# An antibody against the acyl carrier protein AcpXL

A phenylalanine on a helix, with glutamates for neighbours, was the landmark of this site on AcpXL, an acyl carrier protein from Alphaproteobacteria. The binder was an antibody Fv, and residues are numbered sequentially along each chain. Every structure and outcome here was computed, with effects judged by comparing predicted interfaces, and nothing was measured.

Target sequence: MENIEEKVLELVRKQTGIDPKQITPNRKFEDLNLDSVAIVELVFSLEETFDISIPFEGLDESEIKKHFYNVSSLADHIKDLLQKNA

Starting antibody: VH: QVQLKQSGPGLVQPSQSLSITCTVSGFPLEDFSFHWVRQSPGKGLEWLGVIWTTGRALYNTPFTSRLSINKDNSKSQVFFKMNSLQSNDTAIYYCARDGLYSHRAMAYWGQGTLVTVSA VL: DILLTQSPVILSVSPGERVSFSCRASQSILILLHWYQQRTNGSPRLLIKYVSILMDGIPSRFSGSGSGTDFTLSINSVESEDIADYYCQQVYSRNLTFGAGTKLELK

Backbone model:
Amino acid sequence: MENIEEKVLELVRKQTGIDPKQITPNRKFEDLNLDSVAIVELVFSLEETFDISIPFEGLDESEIKKHFYNVSSLADHIKDLLQKNA
Amino acid sequence: QVQLKQSGPGLVQPSQSLSITCTVSGFPLEDFSFHWVRQSPGKGLEWLGVIWTTGRALYNTPFTSRLSINKDNSKSQVFFKMNSLQSNDTAIYYCARDGLYSHRAMAYWGQGTLVTVSA
Amino acid sequence: DILLTQSPVILSVSPGERVSFSCRASQSILILLHWYQQRTNGSPRLLIKYVSILMDGIPSRFSGSGSGTDFTLSINSVESEDIADYYCQQVYSRNLTFGAGTKLELK
């Protein structure tokens, strides 16, 4: 069984302009200076790595804050999306 | 040096299949996604599909029933196969790699393969 | 599918002139648009990703702007090596699409 949280952590640490040492599963994404390009690249990385759809339509601020809170919350969201597509 | 080299041009009879191999060098194949794009005078650039790092493919809707994209990481090769070609499939076919941290931005392209489907 | 309309079809300019290429999307695509250059007998070459980010090795005379539905590629002083076809591409939807292109030629 692939560790989803570990893979999500790896993808977030690769984002441009981020010090990888500052990224832990519990570190809040809002405490990072991620620009819109970095967020888009992260979404694409997640879609491609996990073969899921994360459409930009319908993403509102509350969904983003809920699921893109930290690595752990994002990993939980990815797990839910994988179960819906199974 | 990043290189994508495509198998050579072909003359294809109507209803036959097209196969193109994209052989890559300068990077591990498994780390990147690969797109196929064709170009014709009438339709310009047309995205055909992609194979993700996972090996799963996604195809442009009109091509879903007749297009297959596969790869072999150990051979550094991406394979394109399209069935049931007709004259309007005459085009230059390209393989293209996205960039590291530049997903769906096709940073590297093969030289193209001219495919002519006889009338 | 998301339609990208490029205008004009042909731009005729003299060296040193500023030129702009227009790309209009049939719906908002945010900043999810790339620009490519294709010289005669060449493969497409990625110039600019996400509207405004120049790829490594692309001269600074190239720039991009826009968001939503209206996008512009500019060359602030055209050089002879810039003679090519230029294409926009959207990556907002999973079915990627290109514009029909604008040809840049010398007067």

At the outset, heavy His103 and Arg104 met that phenylalanine, target Phe44, and nearby glutamates, while the light chain covered target Val37, Val40 and Phe56. Each step was compared with the baseline, the best design up to that point.

## 1. Light Ile31Phe

Light Ile31Phe was expected to give a stronger binder and became the baseline. In CDR-L1, isoleucine had only grazed target Ser36 and Val37. Phenylalanine rested against both and reached Val40, so the larger ring probably covered this mostly nonpolar patch better.

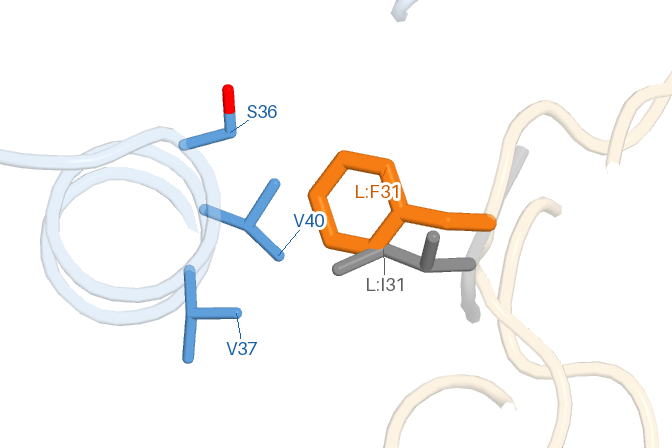
Light Ile31Phe beside target Ser36, Val37 and Val40, with the old side chain gray, the new one orange and target residues blue. Only one of the repeated predictions is pictured each time, with dashes for its possible hydrogen bonds; a bond that most other predictions lack is treated as absent in the text.

## 2. Heavy Thr54Asn + Tyr101Asp + Arg104Lys + light Phe31Tyr

With heavy Thr54Asn + Tyr101Asp + Arg104Lys + light Phe31Tyr, a far weaker binder was expected, and the baseline stood. In CDR-H3, Lys104 lacked arginine's salt bridges to target Glu47 and Glu48, while Asp101 traded contact with target Lys14 for a hydrogen bond to Thr16. Light Tyr31 bonded to the backbone of target Ser36 but left Val37. Blame could not be divided among the mutations.

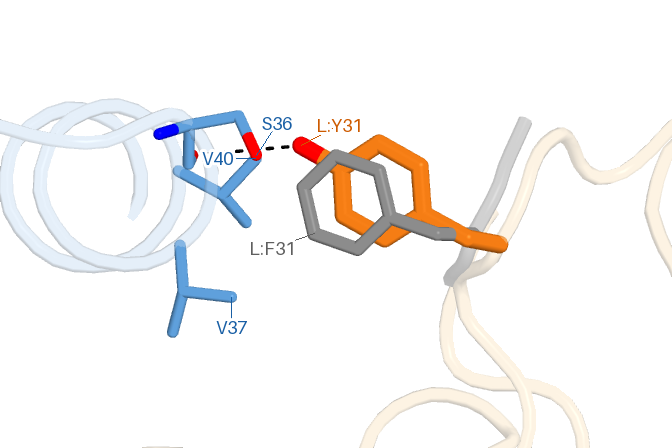
Light Phe31Tyr with target Ser36, Val37 and Val40.

## 3. Heavy Trp52Arg

Heavy Trp52Arg made the new baseline, being expected to bind more strongly. This CDR-H2 position kept its contact with target Glu48 and added a salt bridge to Asp51. A long, positive side chain plausibly suited that acidic pair, although neighbouring polar contacts also shifted.

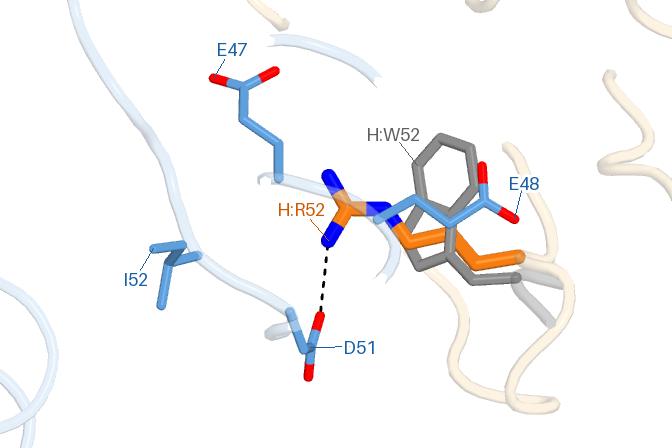
Heavy Trp52Arg with target Glu47, Glu48, Asp51 and Ile52.

## 4. Heavy His103Pro + Ala105Val + light Leu30Val + Arg94Ser

Heavy His103Pro + Ala105Val + light Leu30Val + Arg94Ser was expected to be a stronger binder, and all four were carried forward. Heavy Pro103 gave up histidine's hydrogen bond to target Ser45 but stayed against Phe44 and Glu48. Light Val30 met target Asp60 and Glu61, while light Ser94 lost touch with the target.

Heavy Arg52, Arg56 and Tyr101 gained hydrogen bonds involving backbone atoms, with target Ile52, Asp51 and Gln15 respectively. Proline may have steadied CDR-H3, but the gain belonged to the group.

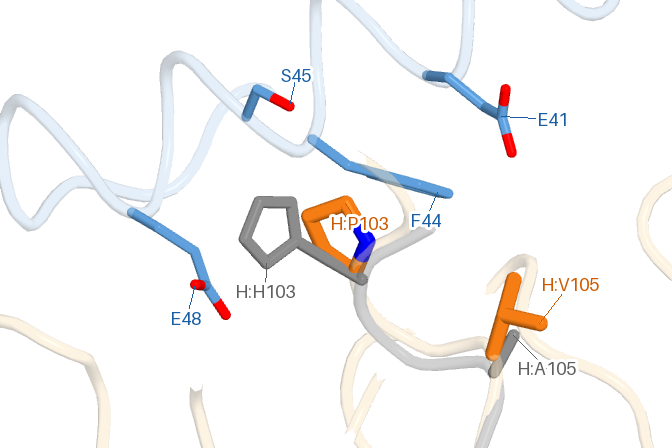
Heavy His103Pro + Ala105Val with target Glu41, Phe44, Ser45 and Glu48.

## 5. Light Leu32Val

Light Leu32Val left the expected strength about the same and was not kept. The smaller CDR-L1 side chain stayed on target Phe56 and exchanged Val40 for Phe44, apparently an even trade of nonpolar partners.

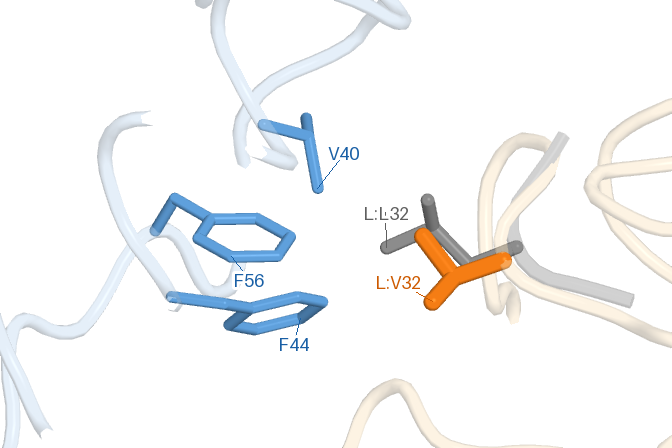
Light Leu32Val with target Val40, Phe44 and Phe56.

## 6. Heavy Pro103Gln

Heavy Pro103Gln was expected to be a weaker binder, so proline stayed. Glutamine lay against target Glu41 instead of Phe44 and Glu48, and the backbone hydrogen bonds gained in step 4 disappeared. That suggested the compact ring helped seat the surrounding loops.

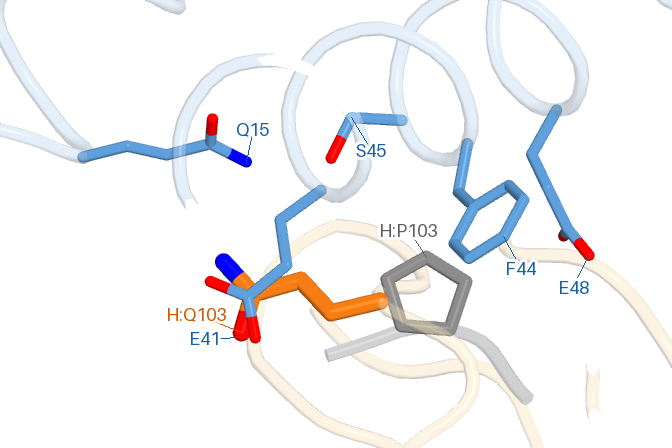
Heavy Pro103Gln with target Gln15, Glu41, Phe44, Ser45 and Glu48.

## 7. Light Leu32Thr

For light Leu32Thr, the expectation was an essentially unchanged binder, and leucine remained. Threonine only brushed target Val40 and Phe56, while heavy Pro103 and light Tyr92 picked up contacts elsewhere. As with valine, shrinking this side chain seemed to cost little.

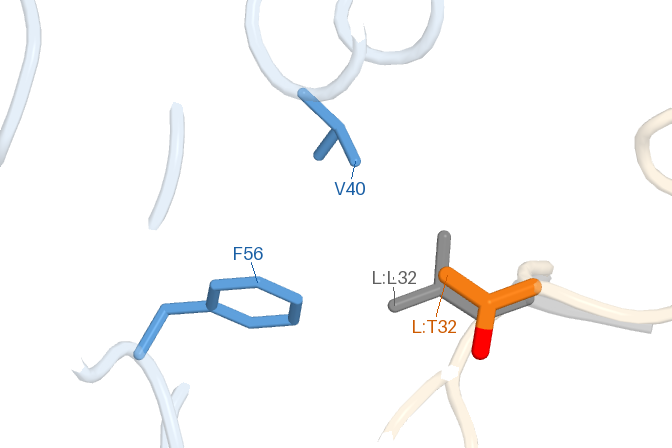
Light Leu32Thr with target Val40 and Phe56.

## 8. Heavy Ser33Tyr

Heavy Ser33Tyr gave what was expected to be a weaker binder and was dropped. In CDR-H1, serine had hydrogen-bonded to target Glu48, whereas tyrosine merely leaned on it. Heavy Arg52 and Arg56 also lost their bonds to the target backbone, perhaps because the ring crowded this corner.

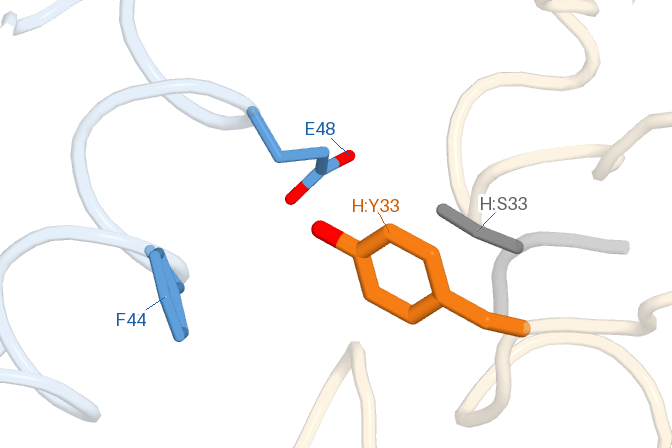
Heavy Ser33Tyr with target Phe44 and Glu48.

## 9. Light Tyr50His

Light Tyr50His was expected to bind about as well as the baseline, which stayed. Histidine preserved this CDR-L2 position's contacts with target Val37 and Glu41 and added a hydrogen bond to Glu41. Losses at light Val30 and Ile53 may have offset that bond.

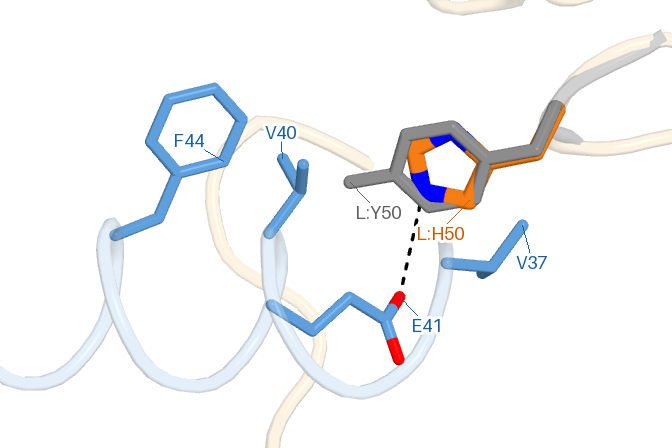
Light Tyr50His with target Val37, Val40, Glu41 and Phe44.

## 10. Heavy Arg56Lys + light Val30Leu + Val51Thr + Ser52Asn

Heavy Arg56Lys + light Val30Leu + Val51Thr + Ser52Asn made no real difference to expected strength and was set aside. Heavy Lys56 touched target Asp51 without arginine's salt bridge or hydrogen bond. Light Leu30 reached target Ile64 instead of Glu61, and light positions 51 and 52 still made no lasting contact. Losses and gains may have cancelled.

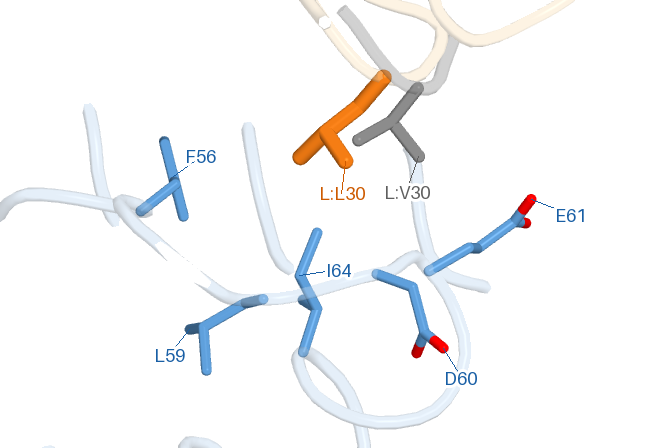
Light Val30Leu with target Phe56, Leu59, Asp60, Glu61 and Ile64.

## 11. Heavy Thr53Ile + Tyr101Phe + Pro103His + light Phe31Ile

From heavy Thr53Ile + Tyr101Phe + Pro103His + light Phe31Ile came a design expected to be far weaker, and it was discarded. Heavy Phe101 preserved tyrosine's contacts with target Gln15, His103 still covered Phe44, and Ile53 gained a backbone hydrogen bond with Glu48. The clearest loss was at light Ile31, which again only skimmed target Ser36 and Val37. That agreed with step 1, though it need not explain the whole drop.

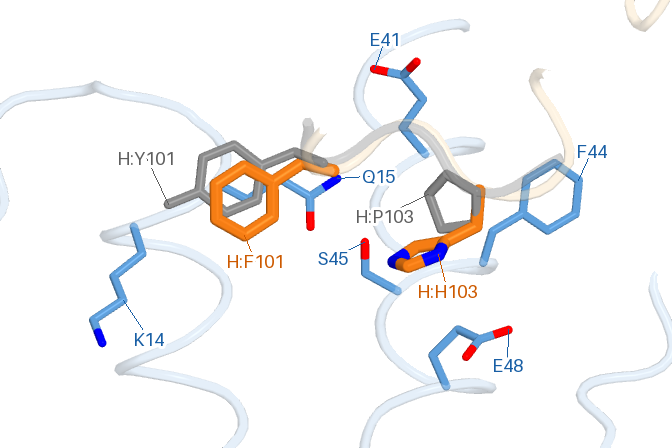
Heavy Pro103His + Tyr101Phe with target Lys14, Gln15, Glu41, Phe44, Ser45 and Glu48.

## 12. Heavy Arg56His + Ser102Leu + light Val30Lys + Tyr50Arg

Heavy Arg56His + Ser102Leu + light Val30Lys + Tyr50Arg was expected to be a much weaker binder and went no further. Light Arg50 formed a salt bridge with target Glu41 but abandoned Val37, and light Lys30 found no steady partner. Heavy Leu102 lost serine's hydrogen bond to target Glu41, and His56 lacked the salt bridge to Asp51. New positive charges did not rescue this combination, even on an acidic surface.

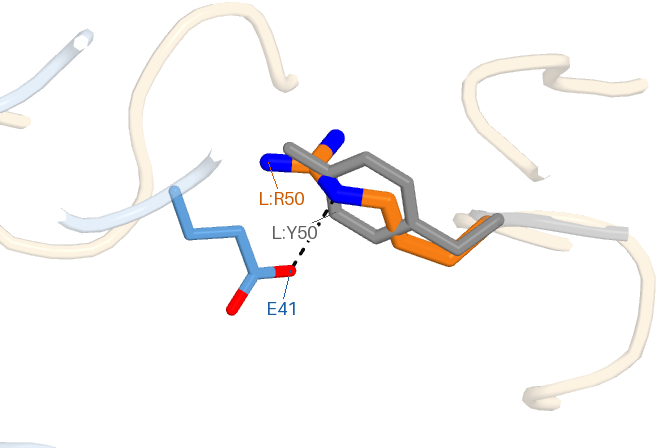
Light Tyr50Arg with target Glu41, the old binder laid onto the new pose.

## 13. Light Phe31Asn

Light Phe31Asn was expected to weaken the binder, so phenylalanine was retained. The ring had covered target Ser36, Val37, Val40 and Glu61, while asparagine missed Val40 and made only glancing contact with the rest. Like isoleucine, it probably offered too little surface for this patch.

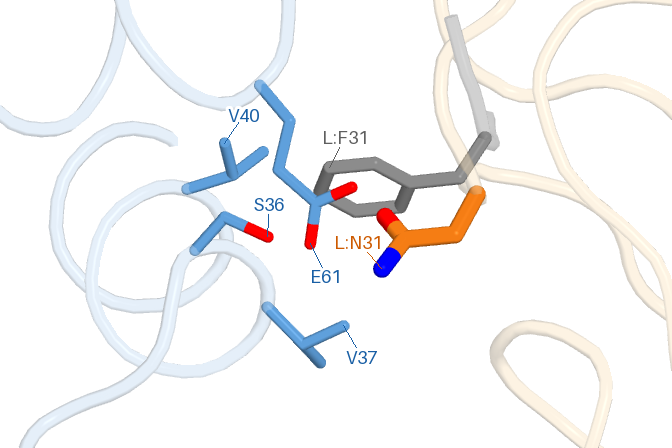
Light Phe31Asn with target Ser36, Val37, Val40 and Glu61.

## 14. Heavy Ser33Ala + Arg56Asn + Tyr101Trp + light Val30Gly

With heavy Ser33Ala + Arg56Asn + Tyr101Trp + light Val30Gly, the expected result was a weaker binder, leaving the baseline in place. Heavy Trp101 spread beyond target Gln15 to Leu11 and Lys14. However, heavy Ala33 lost the hydrogen bond to target Glu48, Asn56 lost the salt bridge to Asp51, and light Gly30 fell out of contact. Together these losses probably outweighed anything the larger ring added.

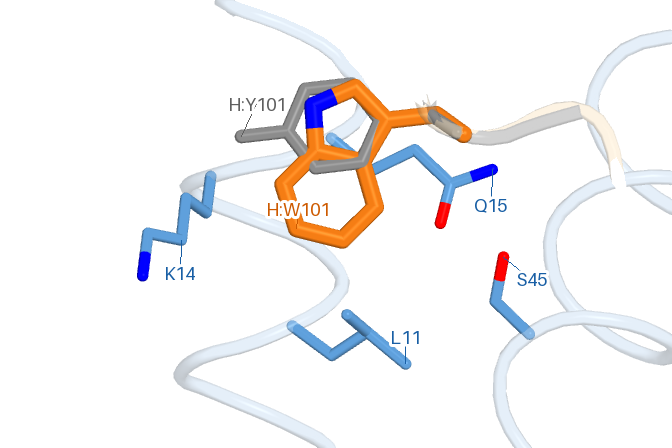
Heavy Tyr101Trp with target Leu11, Lys14, Gln15 and Ser45.

## 15. Heavy Arg52Trp + Arg56Lys + Tyr101Gly + light Val30Leu

Heavy Arg52Trp + Arg56Lys + Tyr101Gly + light Val30Leu was expected to bind more weakly and was not adopted. Heavy Trp52 kept target Glu48 but lost the links to Asp51 and Ile52, echoing step 3 in reverse. Heavy Lys56 did form a salt bridge to Asp51 here, while Gly101 gave up most contact with target Gln15 and light Leu30 left Asp60 and Glu61. No single cause could be isolated.

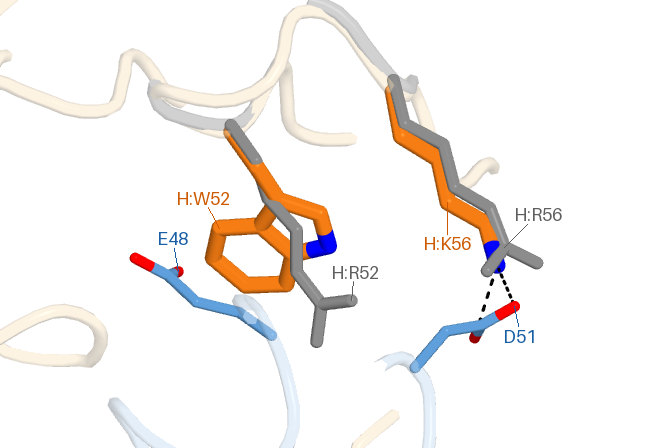
Heavy Arg52Trp + Arg56Lys with target Glu48 and Asp51, the old binder laid onto the new pose.

## 16. Light Ile53Leu

Light Ile53Leu was expected to be a comparable binder, and isoleucine stayed. Both isomers sat against target Val37 from CDR-L2, so their different branching apparently mattered little.

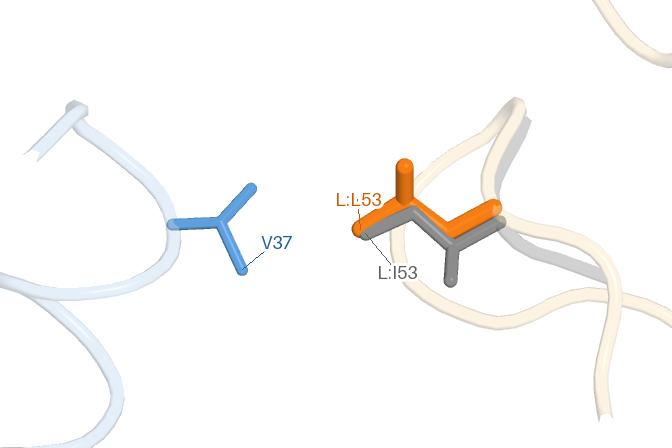
Light Ile53Leu with target Val37.

## 17. Heavy Arg52His + light Phe31Ser + Lys49His + Tyr50Met

Heavy Arg52His + light Phe31Ser + Lys49His + Tyr50Met was expected to be a far weaker binder and was rejected. No reliable binding arrangement emerged, so new contacts could not be read. The replaced residues had supplied salt bridges, from heavy Arg52 to target Asp51 and from light framework Lys49 to Glu41, along with aromatic cover for Val37. Removing these together may have been too much.

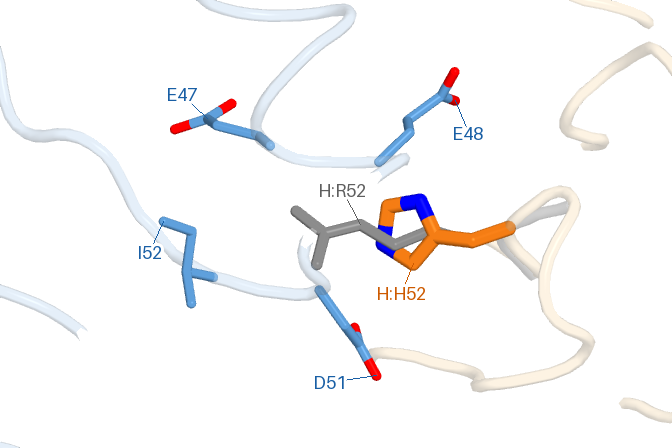
Heavy Arg52His with target Glu47, Glu48, Asp51 and Ile52.

## What this target wants

The best design was the baseline from step 4, carrying heavy Trp52Arg + His103Pro + Ala105Val + light Leu30Val + Ile31Phe + Arg94Ser. Its interface was confidently predicted, and it was expected to be a far stronger binder than the start.

Final antibody: VH: QVQLKQSGPGLVQPSQSLSITCTVSGFPLEDFSFHWVRQSPGKGLEWLGVIRTTGRALYNTPFTSRLSINKDNSKSQVFFKMNSLQSNDTAIYYCARDGLYSPRVMAYWGQGTLVTVSA VL: DILLTQSPVILSVSPGERVSFSCRASQSIVFLLHWYQQRTNGSPRLLIKYVSILMDGIPSRFSGSGSGTDFTLSINSVESEDIADYYCQQVYSSNLTFGAGTKLELK

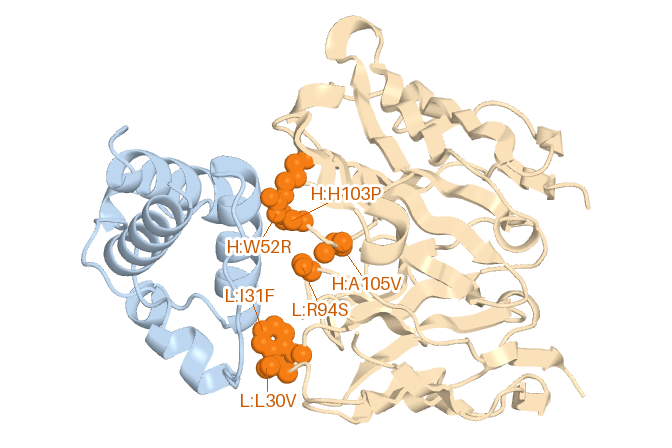
The final complex, with the target pale blue, the binder pale orange and side chains that differ from the start as orange spheres.

The predictions favored phenylalanine at light 31 over target Ser36, Val37 and Val40, and arginine at heavy 52 facing Glu48 and Asp51. They preferred proline to glutamine at heavy 103, against target Phe44, and a small hydrogen-bonding serine to tyrosine at heavy 33, beside Glu48.

Heavy Arg56, Arg104 and light Lys49 paired with target Asp51, Glu47 and Glu41 respectively, while heavy Tyr101 met Gln15, though none was tested alone. Light 32 tolerated smaller residues, light 50 another ring, and light 53 another aliphatic side chain.

The models argued against shrinking light 31, adding bulk at heavy 33, or removing several polar anchors at once. They favored nonpolar cover over the target's valines and Phe44, with positive charge placed where it could actually reach a carboxylate.